The target is an antirestriction protein from Actinomycetaceae.

Target sequence: MITQTTVRPSVWIGCLACYNEGILNGRWFPAEEAGEVTPEDLHLGPTYHDELWIFDHEGFPTGTSEMSPDTAQLWGEVFDEIGEEQWPALLAWIETGCYVACGDTLPSVSDFKERYCGCWDSFEDYATQLAEDICLVDGWPEEAKRFFDWDAWIHDLEFDYTVADAVDSGVFIFRTL

Starting minibinder sequence: GAEAALRELRRLRGESTSPKNILYFARAERILEEGESRGMTFVEIRHELFKTMRRLAHEDTPESREAIAAIDAYLHQ

The predicted pose of the binder on its target:
Amino acid sequence: MITQTTVRPSVWIGCLACYNEGILNGRWFPAEEAGEVTPEDLHLGPTYHDELWIFDHEGFPTGTSEMSPDTAQLWGEVFDEIGEEQWPALLAWIETGCYVACGDTLPSVSDFKERYCGCWDSFEDYATQLAEDICLVDGWPEEAKRFFDWDAWIHDLEFDYTVADAVDSGVFIFRTL
Amino acid sequence: GAEAALRELRRLRGESTSPKNILYFARAERILEEGESRGMTFVEIRHELFKTMRRLAHEDTPESREAIAAIDAYLHQ
């Protein structure tokens, strides 16, 4: 099993009024808590200020733009459902452009889980294990197995998959359809 | 001036073993060194320093907190 470094999605939520007054008032929060942050949380007490903004984020898909605290919380819920282990794979899947998102803001967790085939040293390693799992050459004479054109089979198989470089080592493999 | 903040940031960068903190210290130093000579307003310099301070806050180490304090002192002098 290849383990990847995960950066949990988090956001820096700040008071807009304080920012406009030249005061940096805000904190980093886990994404799943973002929609519950209040002005009082940032001011350590009651305040007239009522507008919170996300001024920075980390652990989100590359190229993520401005988002609301409520949207960040939805991403935190995706993280909680996917889990820390598979989060880097989800981010890579999004970057391939092969995912389908309802409303173009959030990926489908069920679609990801259906398409994700794991993290492997290479596509060849995945394909070899798949061949074993489906019993591709079961019952063949040993000589026939030795002369089978594995390179051609793997090459043809790869057309049905998307392969993305993993963060630390190996590749993430996704079914295209 | 920026001399006190620059002195502290350079010290912290020289002592640090954190690649991220080293990057953020260097980024803050560049803003302080180049901002005035490049014609940036104080508001523009503050904006850029705030970006770096938020990243330093994410690291949340003694050295990143010292850097924040040094930058904050510059911004409020």
């Amino acid at each position: 099993m290849i383990t990847q470094t995960t950066v949990r999605p988090s956001v820096w939520i700040g008071c807009l009024a304080c920012y406009n007054e030249g005061i940096l008032n805000g904190r980093w929060f886990p994404a799943e808590e973002a929609g519950e942050v209040t002005p009082e949380d940032l001011h350590l007490g009651p305040t007239y200020h009522d507008e919170l903004w996300i001024f920075d984020h980390e652990g989100f898909p590359t190229g993520t733009s401005e988002m609301s605290p409520d949207t960040a919380q939805l991403w935190g819920e995706v993280f909680d459902e996917i889990g820390e282990e598979q989060w880097p794979a989800l981010l890579a899947w999004i970057e391939t452009g092969c995912y389908v998102a309802c409303g173009d803001t959030l990926p489908s967790v069920s679609d990801f889980k259906e398409r994700y085939c794991g993290c492997w040293d290479s596509f060849e390693d995945y394909a070899t294990q798949l061949a074993e799992d489906i019993c591709l050459v079961d019952g063949w004479p040993e000589e026939a197995k030795r002369f089978f054109d594995w390179d051609a089979w793997i090459h043809d198989l790869e057309f049905d998959y998307t392969v993305a470089d993993a963060v630390d080592s190996g590749v993430f493999i996704f079914r295209t359809l | 001036g920026a001399e006190a903040a620059l002195r502290e940031l350079r010290r912290l960068r020289g002592e640090s073993t954190s690649p991220k903190n080293i990057l953020y210290f260097a980024r803050a130093e560049r803003i302080l060194e180049e901002g005035e000579s490049r014609g940036m307003t104080f508001v523009e310099i503050r904006h850029e320093l705030f970006k770096t301070m938020r990243r330093l806050a994410h690291e949340d180490t003694p050295e990143s907190r010292e850097a924040i304090a040094a930058i904050d002192a510059y911004l409020h002098q």

All structures and outcomes described here were computed, and remain predictions that no measurement has verified.

## Design 1: E3D

After E3D in the binder, the interface was predicted to be about as stable as before. The mutation shortened an acidic side chain on helix 1, where neither glutamate nor aspartate made lasting contact with the target. The starting design remained the running best.

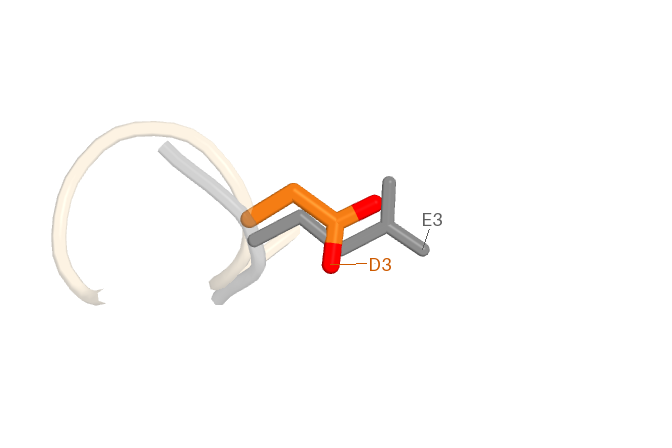
E3D, with the old side chain in gray and the new in orange; target residues, blue in other close-ups, are too distant to appear. These views use one predicted model apiece and draw its polar contacts as dashes; the text goes by what most predictions agree on, which may be fewer bonds.

## Design 2: F50A

F50A was expected to lower affinity for the target sharply. Phe50, on binder helix 3, had rested against Tyr19, Gly22, Ile23 and Leu24 of the target. With alanine there, the binder could not be placed reliably, probably because a methyl group cannot cover this largely nonpolar patch as a phenyl ring does.

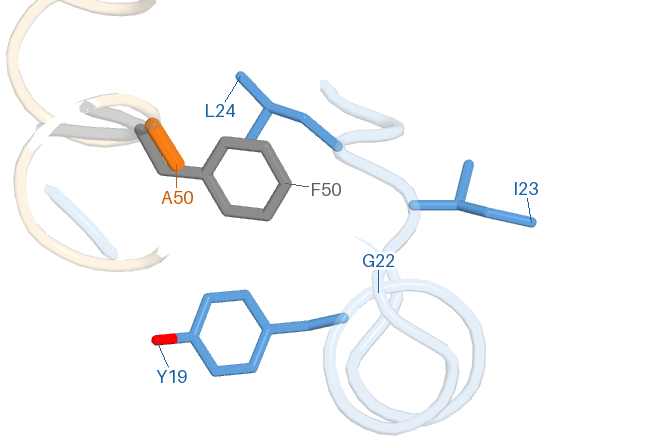
F50A laid onto the earlier design's pose, with target Tyr19, Gly22, Ile23 and Leu24.

## Design 3: H58W

H58W gave what was predicted to be a better binder than the running best. On helix 3, His58 had hydrogen-bonded to target Ser10 and leaned on target Trp28. Tryptophan gave up the hydrogen bond but lay against target Val7, Ser10, Trp28 and Glu58, while binder Arg55 also came to touch Trp28. The broader surface of the indole may have more than repaid the lost bond. H58W was carried forward.

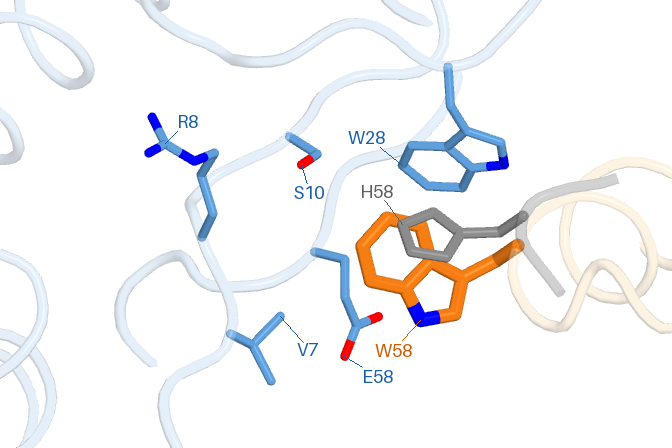
H58W with target Val7, Arg8, Ser10, Trp28 and Glu58.

## Design 4: R54I and W58K

R54I with W58K was computed to be favorable for binding. On helix 3, Arg54 had touched target Trp12 and Phe55. Isoleucine instead met target Trp12, Leu24, Trp28 and Asp56, keeping the backbone hydrogen bond to Trp28. Binder Lys58 retained tryptophan's contacts with target Trp28 and Glu58, but not those with Val7 and Ser10.

A branched hydrocarbon plausibly suited the target's leucine and tryptophans, and an amine suited the neighborhood of a glutamate, but the two contributions could not be separated. Both mutations entered the running best.

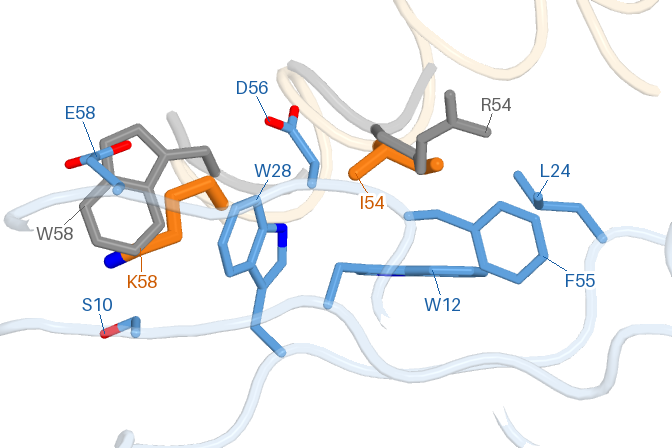
R54I and W58K with target Ser10, Trp12, Leu24, Trp28, Phe55, Asp56 and Glu58.

## Design 5: F50R and I54K

In the variant with F50R and I54K, predicted recognition of the target was far poorer than in the running best. No dependable binding arrangement emerged. Binder Phe50 and Ile54 had covered adjoining nonpolar surfaces that shared target Leu24, and burying positive charges there would presumably have cost too much hydration.

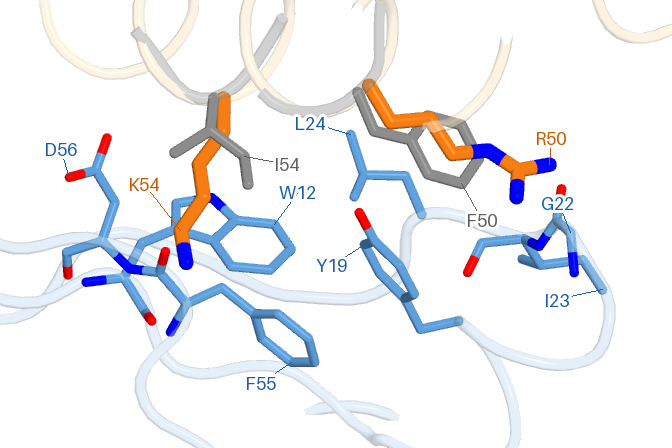
F50R and I54K laid onto the earlier design's pose, near target Trp12, Tyr19, Leu24 and Phe55.

## Design 6: F50Q

When F50Q was introduced, modelled binding weakened greatly. Glutamine still reached target Tyr19 and Leu24 and formed a hydrogen bond to the backbone of Gly22, but the packing against Gly22 and Ile23 disappeared. The new polar bond was apparently a poor exchange for a buried aromatic face.

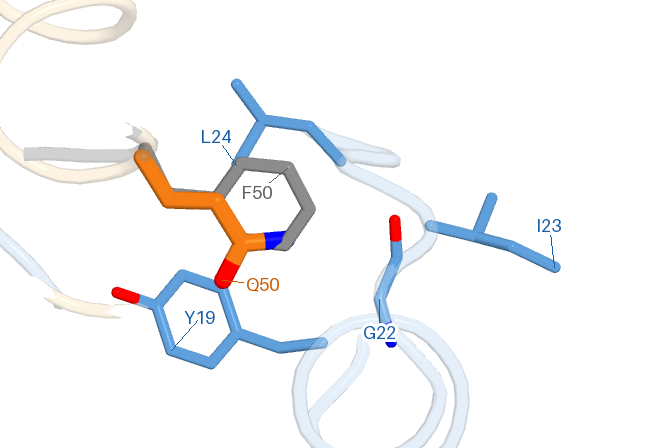
F50Q with target Tyr19, Gly22, Ile23 and Leu24.

## Design 7: K20R and A57I

After K20R and A57I, the modelled interface was about as stable as before. On binder helix 2, Lys20 had only grazed target Glu58, whereas arginine formed a salt bridge with it. On helix 3, isoleucine replaced alanine's faint contact with target Trp28 by packing against Trp12. The contacts did not explain why these additions brought no gain, and neither mutation was kept.

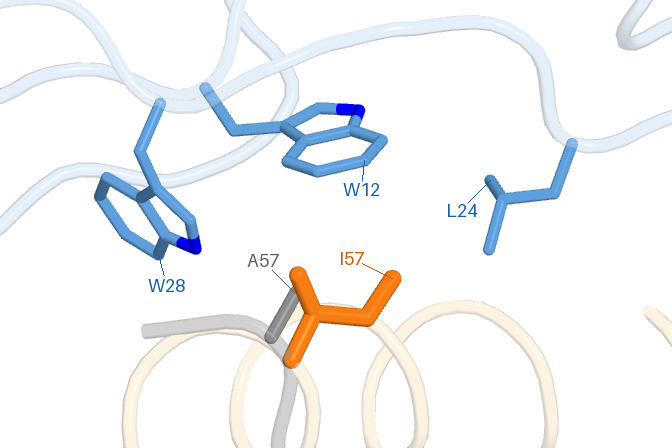
A57I with target Trp12, Leu24 and Trp28.

## Design 8: R46L and K58F

R46L and K58F together were expected to lower affinity substantially. Binder Arg46, on helix 3, had lain against target Gly22, and Lys58 against target Trp28 and Glu58. The variant's position on the target was uncertain, so its contacts could not be read. Both mutations replaced a positive charge with a hydrophobic group, and this design alone could not apportion the loss.

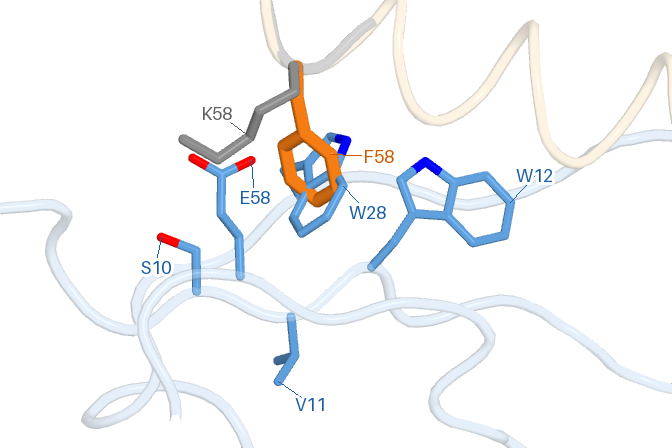
K58F laid onto the earlier design's pose, with target Ser10, Val11, Trp12, Trp28 and Glu58.

## Design 9: K58N

K58N gave a binder predicted to be much poorer than the running best. It had no well-defined placement on the target. Asparagine is short and neutral, and may have lacked the reach to span target Trp28 and Glu58 as both lysine and tryptophan had done.

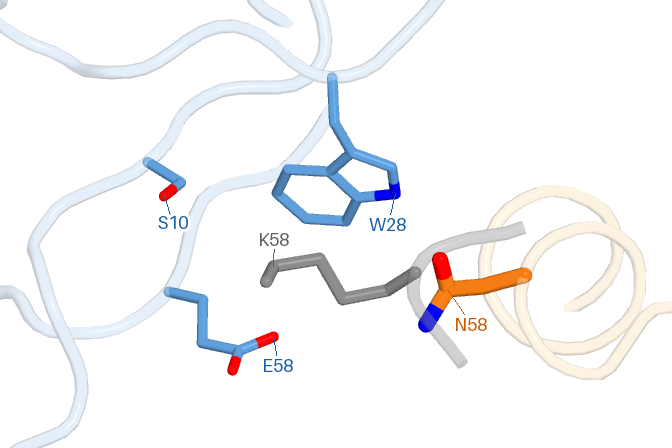
K58N with target Ser10, Trp28 and Glu58.

## Design 10: V43E and I54R

V43E with I54R was computed to be strongly unfavorable for binding. Binder position 43, on helix 3, had no persistent target contact in either form. The restored Arg54 touched target Trp12, Leu24 and Phe55 and kept the backbone hydrogen bond to Trp28, but lacked isoleucine's packing against Trp28 and Asp56. This fitted a preference for isoleucine, although an indirect effect of binder Glu43 could not be excluded.

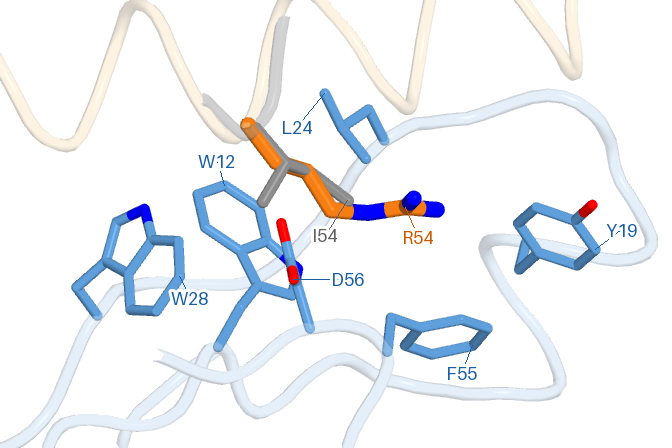
I54R with target Trp12, Tyr19, Leu24, Trp28, Phe55 and Asp56.

## Design 11: M53W and R55K

In the variant with M53W and R55K, predicted recognition fell far below that of the running best. On helix 3, Trp53 touched target Leu24 as methionine had. Neighboring Arg55 had formed salt bridges with target Asp56 and Glu58 and a hydrogen bond to the backbone of His57, whereas lysine engaged only Asp56. Binder Phe50 also lost contact with target Gly22 and Ile23. The bulky indole may have disturbed the fit nearby, though the reduced polar network could also have contributed.

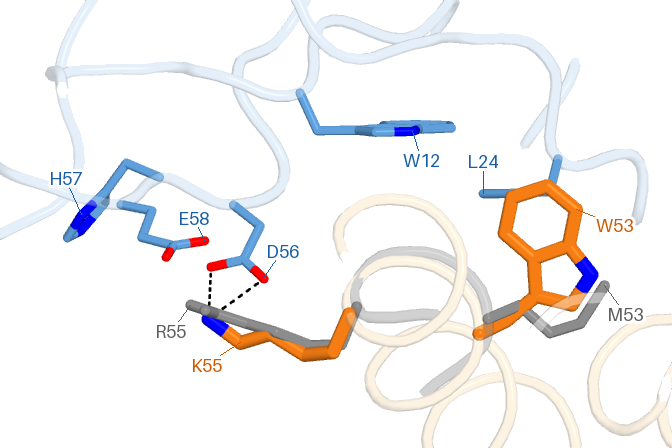
M53W and R55K with target Trp12, Leu24, Asp56, His57 and Glu58.

## Design 12: F50W and I54L

With F50W and I54L introduced, binding was predicted to weaken severely. The binder found no convincing orientation, although both positions stayed hydrophobic. The surface around target Leu24 may therefore be sensitive to shape, disfavoring the larger ring, the shifted branch point or their combination.

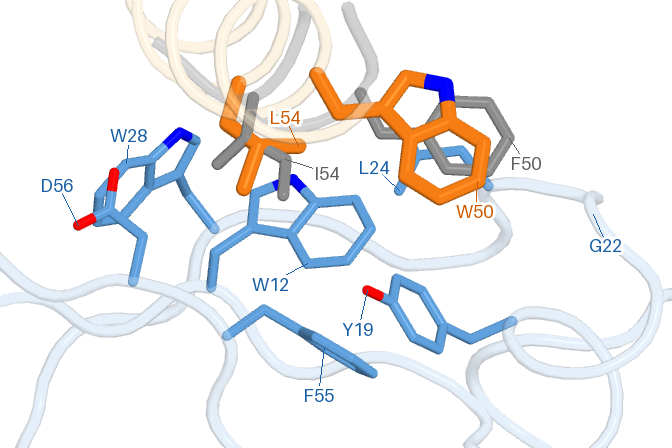
F50W and I54L with target Trp12, Tyr19, Gly22, Leu24, Trp28, Phe55 and Asp56.

## Design 13: R55L

After R55L, the interface was predicted to be much less stable. Leucine merely brushed target Asp56, losing arginine's salt bridges to Asp56 and Glu58 and its hydrogen bond to the His57 backbone. Binder Lys58 gained a salt bridge with target Glu58, but this did not compensate. The acidic stretch appeared to need a positive partner at binder position 55.

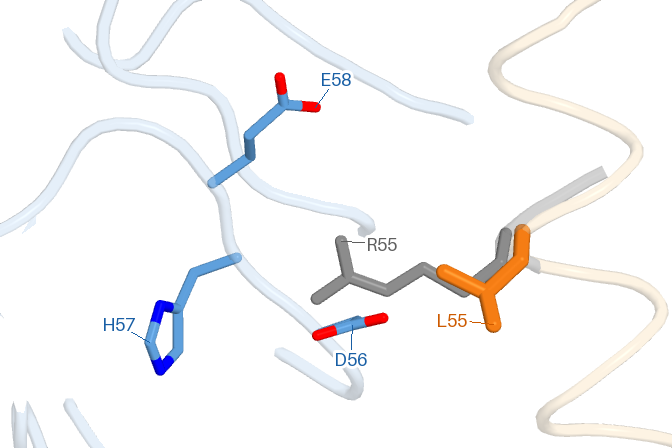
R55L with target Asp56, His57 and Glu58.

## Design 14: R46L

R46L alone was expected to leave affinity essentially intact. Leucine rested on target Gly22 as arginine had. Elsewhere, binder His47 gained packing against target Tyr19, Ile54 reached target Phe55, and Lys58 formed a salt bridge with target Glu58, all without clear benefit. The mutation was not kept, but its neutrality suggested that the loss in design 8 came from K58F or from the pairing.

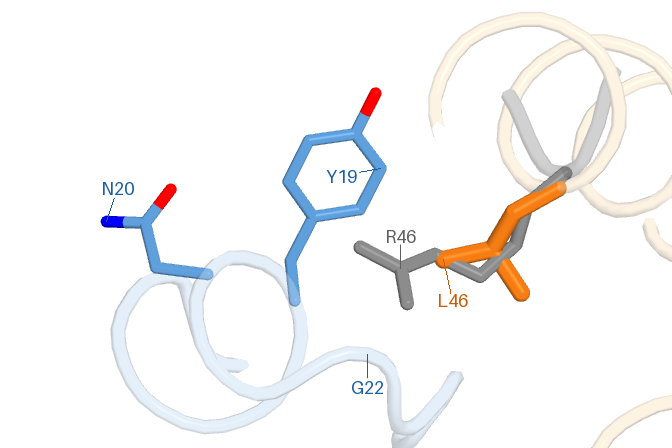
R46L with target Tyr19, Asn20 and Gly22.

## Design 15: R55K and K58R

R55K with K58R gave a binder predicted to be on par with the running best. Lys55 again engaged only target Asp56, through packing and a salt bridge. Arg58 kept lysine's contacts with target Trp28 and Glu58, adding a salt bridge to Glu58 and a hydrogen bond to Ser10. Both target carboxylates thus still had positive partners, so gains at one position may have offset losses at the other. The running best was unchanged.

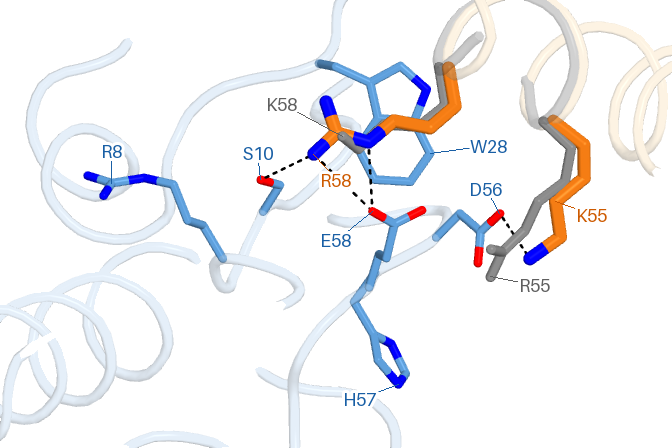
R55K and K58R with target Arg8, Ser10, Trp28, Asp56, His57 and Glu58.

## Design 16: H47I and F50R

H47I with F50R was computed to be highly unfavorable for binding. No trustworthy complex resulted. Isoleucine's side chain could not supply the hydrogen bond that His47, on binder helix 3, had made to target Tyr19, and arginine put a charge in place of the phenyl ring. Other replacements of binder Phe50 made F50R the likelier cause, but H47I was never tested alone.

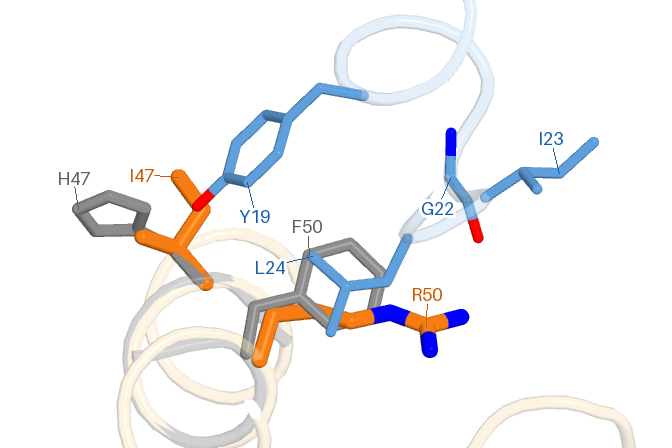
H47I and F50R laid onto the earlier design's pose, with target Tyr19, Gly22, Ile23 and Leu24.

## What the predictions favor

The overall best was design 4, which differed from the start by R54I and H58K. Its interface was modelled with confidence, and it was predicted to bind far better than the starting design.

Final sequence: GAEAALRELRRLRGESTSPKNILYFARAERILEEGESRGMTFVEIRHELFKTMIRLAKEDTPESREAIAAIDAYLHQ

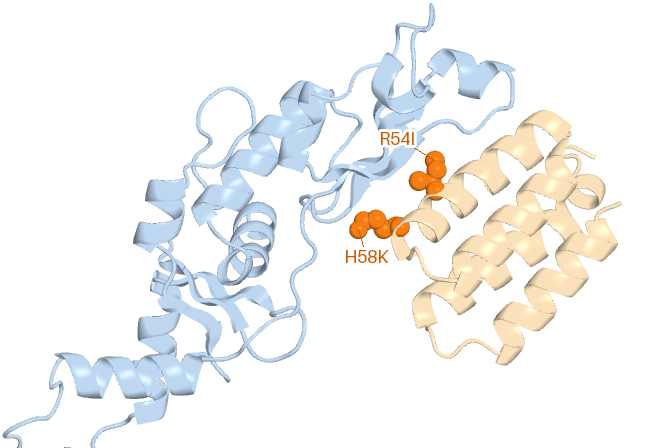
The final complex, with the target in pale blue, the binder in pale orange and the side chains changed by R54I and H58K as orange spheres.

The predictions favor a binder whose helix 3 offers fitted hydrophobic groups beside positive charges. Phe50 covers target Tyr19 and the loop from Gly22 to Leu24, and every design that replaced it fared far worse. Isoleucine appears to suit binder position 54, against target Trp12, Leu24 and Trp28, although it was never varied alone. Binder His47 and Met53 add contacts with target Tyr19 and Leu24, respectively, while position 46 accepts arginine or leucine.

Opposite target Asp56 and Glu58, the predictions favor arginine at binder position 55, with lysine tolerated when accompanied by Arg58. Binder position 58 appears to want a side chain that spans target Trp28 and Glu58, as lysine, arginine and tryptophan did. They disfavor small, polar or charged replacements for Phe50, leucine at 55, and asparagine or probably phenylalanine at 58. Tryptophan at 50 or 53 also warrants caution, though each was tried only alongside another mutation.